# Mapping a nanobody's grip on a bacterial polyketide cyclase-like protein

The target is a bacterial protein from the polyketide cyclase/dehydrase and lipid transport family, whose members typically fold around a cavity that holds greasy molecules. The chain studied may be one domain of a longer protein.

Target sequence: MSCYNSVIVPAAIDDVWNEIRNFHRLDWGRPFITSVKAVGGLPGDCVGAKRVLNGAFEETLLDLDDANYSMQYSIDDGPEPVSQSSVSNYLGQIQLLPVTSDNTTFAQWMSEYTADDPQLVADFCNPIYAALLEALRDHFTAA

The binder is a nanobody, a single antibody domain that reaches its target mainly through three loops, CDR1, CDR2 and CDR3.

Starting binder sequence: DVQLQASGGGSVQAGGSLRLSCVASQNGLGNWAMGWYRQVPGSQRERVALILRSRIRYAGSVEGRFTISRDNAKNSIYLQMNNLKPEDSAVYYCRAASIRDYWGQGTQVTVSS

Folding the sequences together gives this model.
């Protein structure tokens, strides 16, 4: 089962990537992200870096591909329905692509997972990803 | 911040019923996962019931006896608990979760033999 959300960000891809590539920095996620706690001592650009978002979502950076503007991570635990007892192998990916005609960025947020109720997970996660992508767009719009 | 206020707990004989209520301090939570959890001292909180939009999940131990419902106009969720058993005795908490995660104060349910 999977989630998919996308947005156009009115900024050049390198500017958007530089803003999001640090796993421990989600200033662009306000007002939805109110705290980010780095766990385990690794920098936010190192595979294996761990974070806790809003005291509830525990995540690990699995891949950071600067050449292709791609970040993959896992949700290791979270509130129901994305708790470690309700989902397994929850993988998230952010992928940026350039929109060359106007020098903007197409941002995608994807996930895949196994769950007892896959649609319940999708109904929970898709609005969150949509809100965070809206925050990313607004971050570059308001600046 | 969202404040959640749980009420409706109390003491009841086995086989009895109680109805719990949880009121949120703000509207707009229609797309949030809302639910009831319970905890006995020394144990972790366990999920009892969860509602997100039209989808509902119950713990196996309460299915068929408990019913969760939501009234978005009143920013409230409810738990109708029927055919109560002594093992249902616990502090019951309501929770609202999306990207942010809020817990209400507990309400004690005590079921005597």
């Amino acid at each position: 089962m999977s989630c998919y959300n996308s947005v156009i960000v009115p900024a050049a891809i390198d500017d958007v990537w530089n803003e999001i590539r640090n796993f421990h920095r989600l200033d662009w996620g306000r007002p939805f992200i109110t705290s980010v706690k780095a766990v385990g001592g690794l920098p936010g650009d190192c595979v294996g870096a761990k974070r806790v978002l809003n005291g509830a979502f525990e995540e690990t950076l699995l891949d950071l591909d600067d050449a292709n503007y791609s970040m993959q991570y896992s949700i290791d635990d979270g509130p129901e329905p994305v708790s470690q007892s309700s989902v397994s192998n929850y993988l998230g990916q952010i992928q940026l692509l350039p929109v060359t005609s106007d020098n903007t960025t197409f941002a995608q947020w994807m996930s895949e997972y196994t769950a007892d109720d896959p649609q319940l997970v999708a109904d929970f996660c898709n609005p969150i990803y949509a809100a965070l992508l809206e925050a990313l767009r607004d971050h570059f719009t308001a600046a | 911040d969202v404040q959640l206020q749980a009420s409706g707990g109390g003491s009841v004989q086995a086989g009895g019923s109680l109805r719990l209520s949880c009121v949120a301090s703000q509207n707009g939570l229609g797309n949030w996962a809302m639910g009831w959890y319970r905890q006995v001292p020394g144990s972790q909180r366990e999920r009892v019931a969860l509602i997100l939009r039209s989808r509902i999940r119950y713990a196996g131990s309460v299915e068929g006896r408990f019913t969760i419902s939501r009234d978005n106009a009143k920013n409230s969720i409810y738990l109708q608990m029927n055919n109560l058993k002594p093992e249902d005795s616990a502090v019951y908490y309501c929770r609202a979760a999306s990207i942010r995660d809020y817990w209400g104060q507990g309400t004690q349910v005590t079921v005597s033999s």

Residues in both chains are numbered sequentially along the sequences shown, not by an antibody scheme.

The site on the target has two characters. One part is acidic: D116 and D117 in a loop, D123 on a helix, and E80 in another loop. The other is largely greasy: F32 and I33 in a loop, F57 on a strand, and F124, P127 and I128 on a helix.

The starting nanobody was modelled with a matching split. In CDR2, the binder's R53, R55 and R57 formed salt bridges with the target's D123 and D117, while L52 lay against L120, D123 and F124. In CDR3, I99 sat among F32, I33, F57 and I128. The framework residue R47 paired with E80.

Nothing here was measured: the structures are computed, and the changes in binding reflect how favorably a structure prediction model rated each variant's interface. In each round, the mutation was made on the baseline, meaning the best design so far.

## Round 1: R55E

R55E in the binder, when compared with the baseline, was predicted to produce much looser binding. R55 sits in CDR2, where it formed a salt bridge with the target's D117 and rested against Q119 and L120. With E55, the model could not place the interface confidently, so there are no new contacts to interpret. The likely reason is charge: glutamate puts a negative group where arginine had been paired with an aspartate, replacing attraction with repulsion. The baseline kept R55.

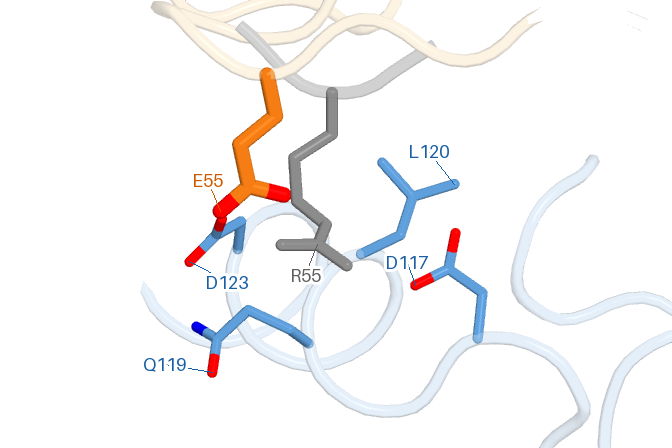
The R55E mutation in close-up, with the old side chain in gray, the new one in orange, and the target's D117, Q119, L120 and D123 in blue. In every panel, a dashed line is a polar contact in that particular model; the text follows the consensus of the predictions, so the two can differ.

## Round 2: N31D

Entry for the N31D variant of this binder. Predicted verdict: improved binder. Position 31 lies in CDR1. Neither the original asparagine nor the new aspartate held a steady contact with the target in this round's models. The swap is close in size but adds a negative charge. The contacts do not explain the gain, and with so much acid on the target's side, simple charge attraction is not an obvious answer. N31D was carried forward into the baseline.

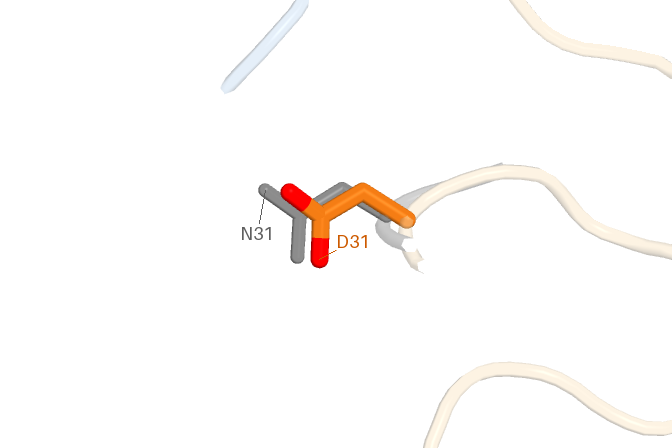
The N31D mutation in close-up, with no target residue near enough to be drawn.

## Round 3: R100D

Put simply, R100D was predicted to make this binder stick to the target less tightly. R100 is in CDR3, and its side chain hydrogen-bonded to the backbone of the target's P31. D100 gave up that bond and formed one with N54 instead. One polar contact had replaced another, yet the predicted result was worse. Perhaps a short, negatively charged side chain gains little in a neighborhood that includes the greasy F32. R100 stayed in the baseline.

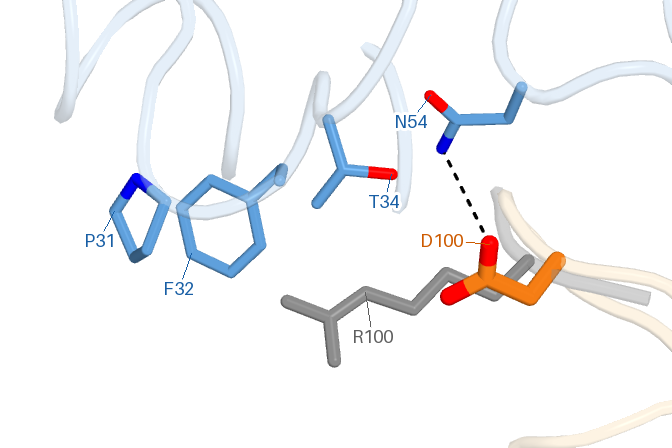
The R100D mutation in close-up, with the target's P31, F32, T34 and N54.

## Round 4: R57K

R57K in the binder, when compared with the baseline, was predicted to produce equivalent binding. R57, toward the end of CDR2, lay against the target's D117 and formed a salt bridge with it. K57 kept the positive charge but was modelled against L120 instead, with the salt bridge gone. That the prediction barely moved suggests this particular pairing with D117 was not carrying much of the interface. With no gain to bank, the baseline kept R57.

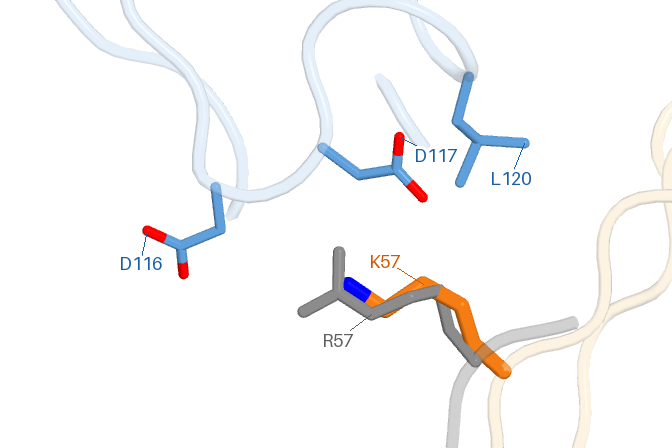
The R57K mutation in close-up, with the target's D116, D117 and L120.

## Round 5: R100M

Entry for the R100M variant of this binder. Predicted verdict: equivalent binder. This round returned to CDR3 position 100, where the baseline arginine hydrogen-bonded to the backbone of P31. Methionine is uncharged and cannot make that side-chain bond, but it was modelled against the target's T34 and N54. The new packing probably made up for the lost hydrogen bond, leaving the two side chains level. The baseline kept R100.

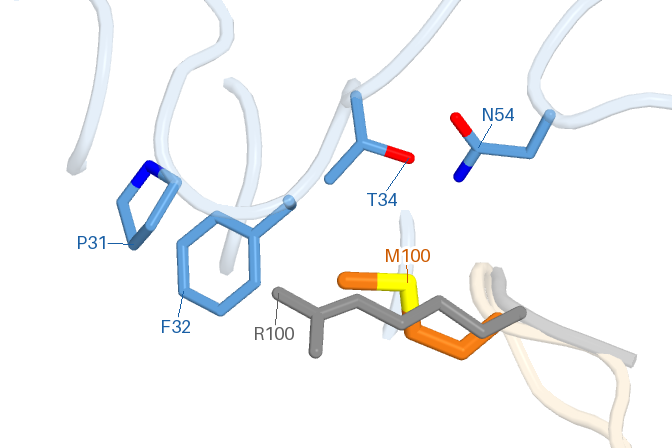
The R100M mutation in close-up, with the target's P31, F32, T34 and N54.

## Round 6: L52M

Put simply, L52M was predicted to make this binder stick to the target much less tightly. L52 sits in CDR2 and rested against the target's L120, D123 and F124. Methionine is also greasy, but the model found no arrangement of the M52 variant that it trusted, so its contacts cannot be read. Since greasiness was preserved, shape is the likelier problem: methionine's longer, more flexible chain may not suit this spot. L52 remained in the baseline.

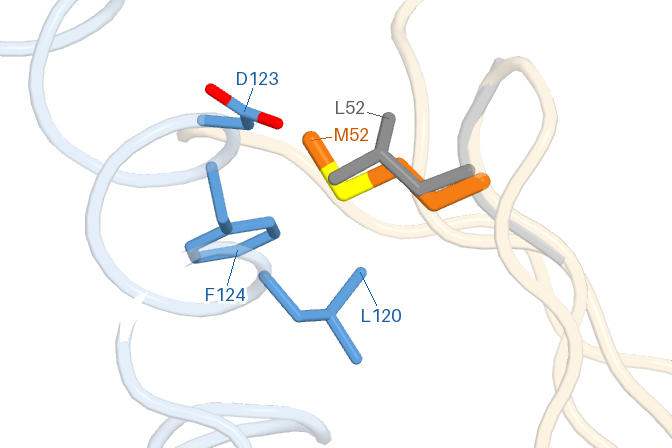
The L52M mutation in close-up, with the target's L120, D123 and F124.

## Round 7: L52V

L52V in the binder, when compared with the baseline, was predicted to produce tighter binding. At the same CDR2 position, valine is greasy like leucine but smaller. V52 kept all three of its predecessor's contacts, with L120, D123 and F124 on the target, and the neighboring R53 now also lay against D123. A compact side chain seems to fit here without giving up the greasy contact, which also squares with the poor showing of the longer methionine. L52V joined N31D in the baseline.

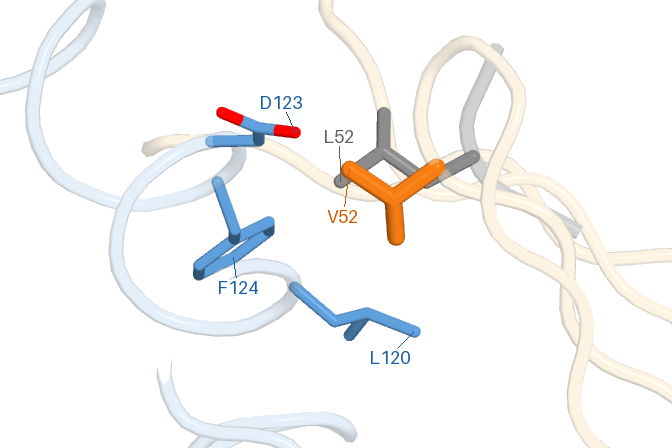
The L52V mutation in close-up, with the target's L120, D123 and F124.

## Round 8: R100F

Entry for the R100F variant of this binder. Predicted verdict: improved binder. The baseline R100 in CDR3 still relied on its hydrogen bond to the backbone of P31. F100 gave that up and was modelled against the target's F32, T34 and N54. Methionine had reached T34 and N54 but not F32, so the added contact between two aromatic side chains may account for phenylalanine's advantage. R100F was carried forward, giving a baseline with N31D, L52V and R100F.

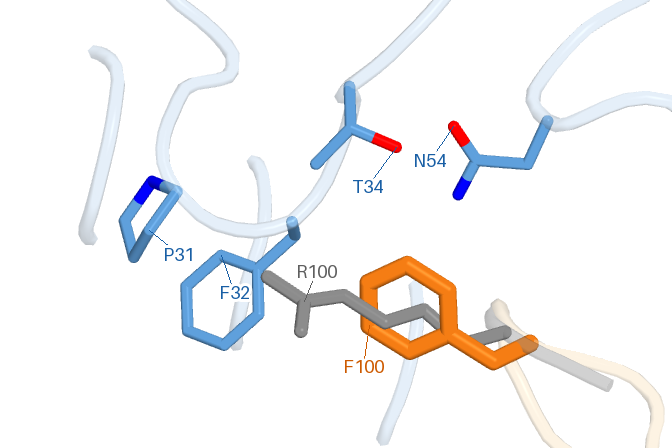
The R100F mutation in close-up, with the target's P31, F32, T34 and N54.

## Round 9: S98L

Put simply, S98L was predicted to make this binder stick to the target much less tightly. S98 is a small CDR3 residue just before I99, and it only grazed the target's F57, P79, F124 and I128. Leucine might look at home among such greasy neighbors, but the model could not settle on a reliable placement for the variant. The likely trouble is size: where serine fits closely, a bulkier side chain may have no room. S98 stayed in the baseline.

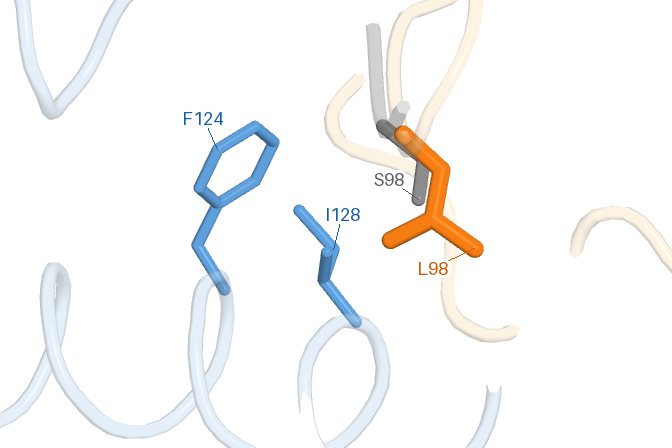
The S98L mutation in close-up, with the target's F124 and I128.

## Round 10: R57H

R57H in the binder, when compared with the baseline, was predicted to produce equivalent binding. In the current baseline, R57 in CDR2 rested against D117, with no salt bridge modelled. H57 stayed against D117, added a hydrogen bond to it and also touched L120. These extra contacts brought no predicted gain. As with lysine earlier, the position appears tolerant of different polar side chains, perhaps because it contributes only modestly. The baseline kept R57.

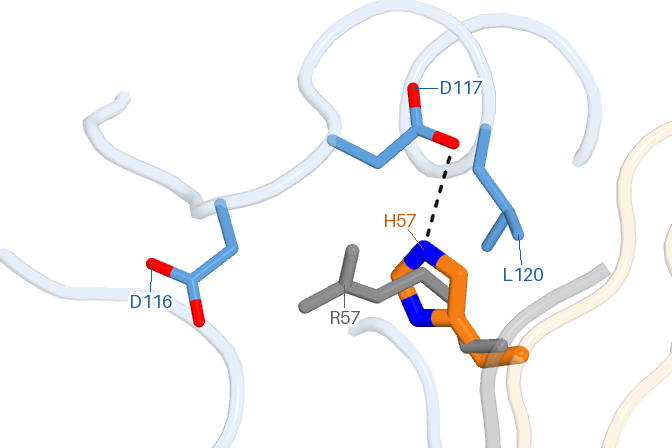
The R57H mutation in close-up, with the target's D116, D117 and L120.

## Round 11: R53P

Entry for the R53P variant of this binder. Predicted verdict: badly impaired binder. R53 sits in CDR2 beside V52 and lay against the target's D123. With P53, the model no longer gave a trustworthy interface. Proline removes the positive charge, but it also restricts the backbone, and that rigidity may have disturbed a loop whose other residues touch the target. This round alone cannot separate the two effects. R53 stayed in the baseline.

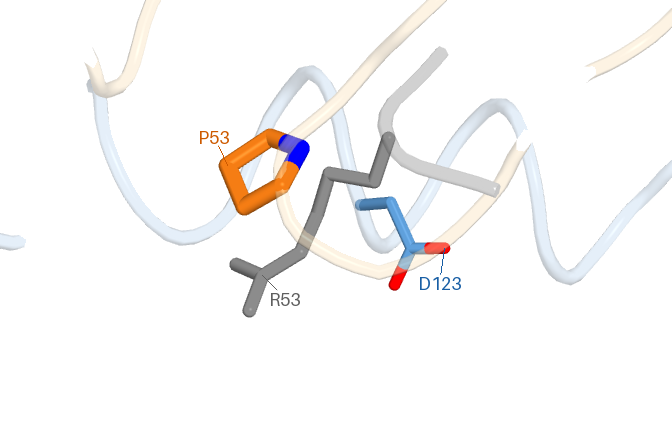
The R53P mutation in close-up, with the target's D123.

## Round 12: R53K

Put simply, R53K was predicted to make this binder stick to the target just as before. Lysine keeps arginine's positive charge, and K53 kept the contact with the target's D123. Elsewhere, the binder's R55 lost its salt bridge with D123, yet the overall prediction held steady. Retaining a positive charge beside an aspartate is a reasonable explanation for the tolerance. The baseline did not change.

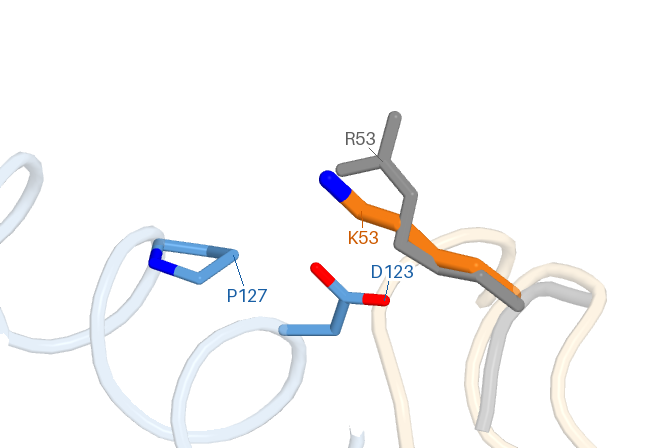
The R53K mutation in close-up, with the target's D123 and P127.

## Round 13: R53N

R53N in the binder, when compared with the baseline, was predicted to produce equivalent binding. Asparagine is shorter than arginine and uncharged, but N53 formed a hydrogen bond with D123 in place of the earlier packing. R57 lost its contact with D117 at the same time. A polar side chain seems to be enough at position 53, with or without a charge, which makes proline's rigidity the likelier cause of its failure there. The baseline kept R53.

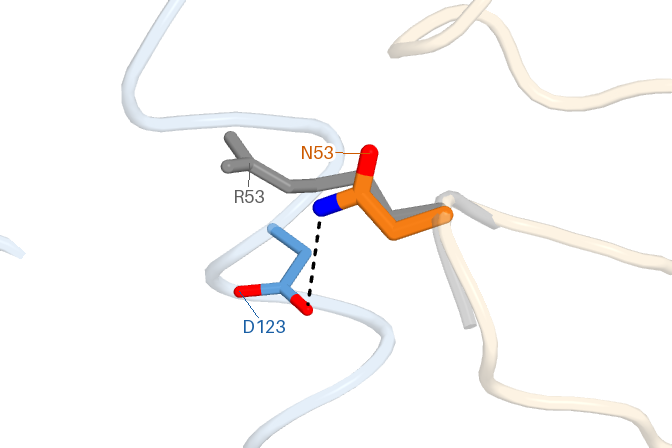
The R53N mutation in close-up, with the target's D123.

## Round 14: S98Y

Entry for the S98Y variant of this binder. Predicted verdict: badly impaired binder. This time the model did show what the larger CDR3 side chain was doing. Y98 hydrogen-bonded to the backbone of the target's P127 and lay against P127 and I128. Meanwhile, I99 lost its contacts with I33 and F57, and R55 lost its salt bridge with D123. The new contacts probably came at the neighbors' expense, as expected if a bulky residue is crowding a tight spot. S98 remained in place.

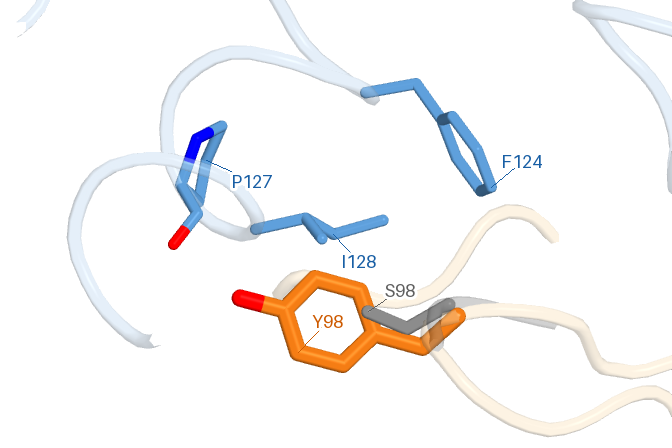
The S98Y mutation in close-up, with the target's F124, P127 and I128.

## Round 15: I99V

Put simply, I99V was predicted to make this binder stick to the target just as before. I99, in CDR3, reached the target's F32, I33, F57 and I128, while its backbone hydrogen-bonded to N54. The slightly smaller V99 kept F32, I128 and the backbone bond but lost I33 and F57. R57 also lost its contact with D117. The greasy contacts and backbone bond that survived may have been enough to hold the prediction level. The baseline kept I99.

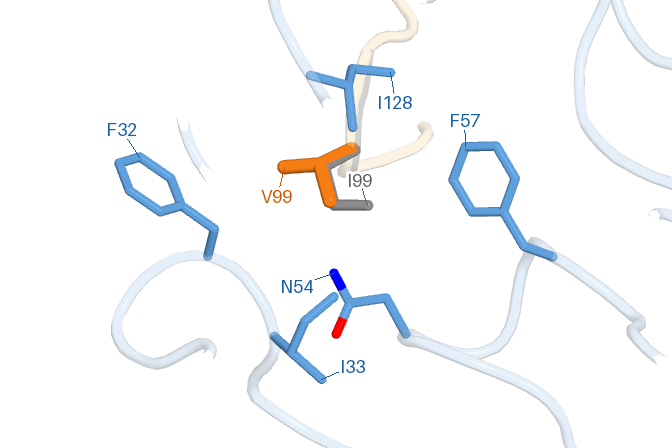
The I99V mutation in close-up, with the target's F32, I33, N54, F57 and I128.

## Round 16: S98M

S98M in the binder, when compared with the baseline, was predicted to produce much looser binding. Methionine is long and flexible, so it might have been expected to thread between the target's F57, P79, F124 and I128, which serine only skimmed. Instead, the model gave no dependable placement. Leucine, tyrosine and methionine differ in shape and polarity but are all much larger than serine, so bulk is the most economical explanation for all three results. S98 stayed.

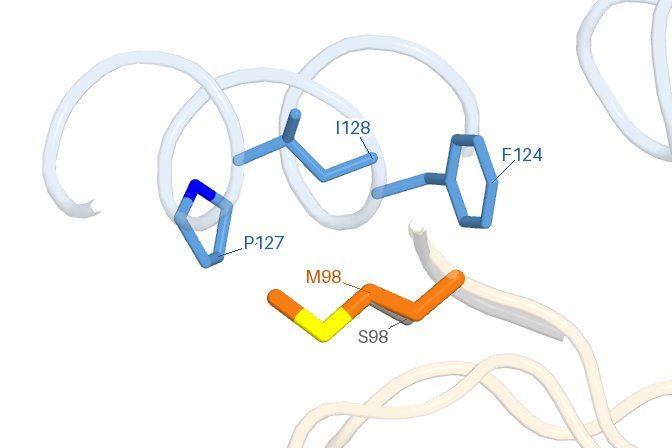
The S98M mutation in close-up, with the target's F124, P127 and I128.

## The final design

The best design carries N31D/L52V/R100F, and its binding is predicted to be far better than that of the starting nanobody. The model is confident in this interface, though whether the protein really binds is unknown.

Final binder sequence: DVQLQASGGGSVQAGGSLRLSCVASQNGLGDWAMGWYRQVPGSQRERVALIVRSRIRYAGSVEGRFTISRDNAKNSIYLQMNNLKPEDSAVYYCRAASIFDYWGQGTQVTVSS

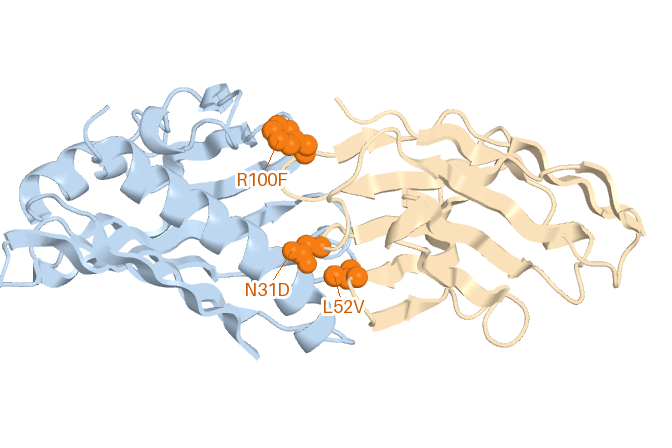
The whole final complex, with the target in pale blue, the binder in pale orange, and the side chains that differ from the start as orange spheres.

## What this target wants from a binder

The predictions favor a binder that matches the site's two halves. Against the acidic part, R55 in CDR2 is modelled in salt bridges with D117 and D123, and reversing its charge was heavily penalized; milder replacements were not tried. Positions 53 and 57 look more forgiving. Lysine and asparagine held level at 53, as did lysine and histidine at 57, so polar side chains suit both, but proline should be avoided at 53.

Against the greasy part, position 52 favors a compact side chain such as valine over leucine, and methionine is best avoided. Position 99 wants a branched, greasy residue: isoleucine and valine were predicted to be equivalent. At position 100, the aromatic phenylalanine did best, arginine and methionine were level with each other, and aspartate was worse. Position 98 should stay small, since every larger side chain tried there was strongly disfavored.

Aspartate at position 31 is also favored, but for reasons the contacts leave open. In the final model it touches P127, a contact absent when the mutation was first made. The broader lesson is that added contacts do not guarantee a better prediction: tyrosine at 98 gained several while its neighbors lost theirs.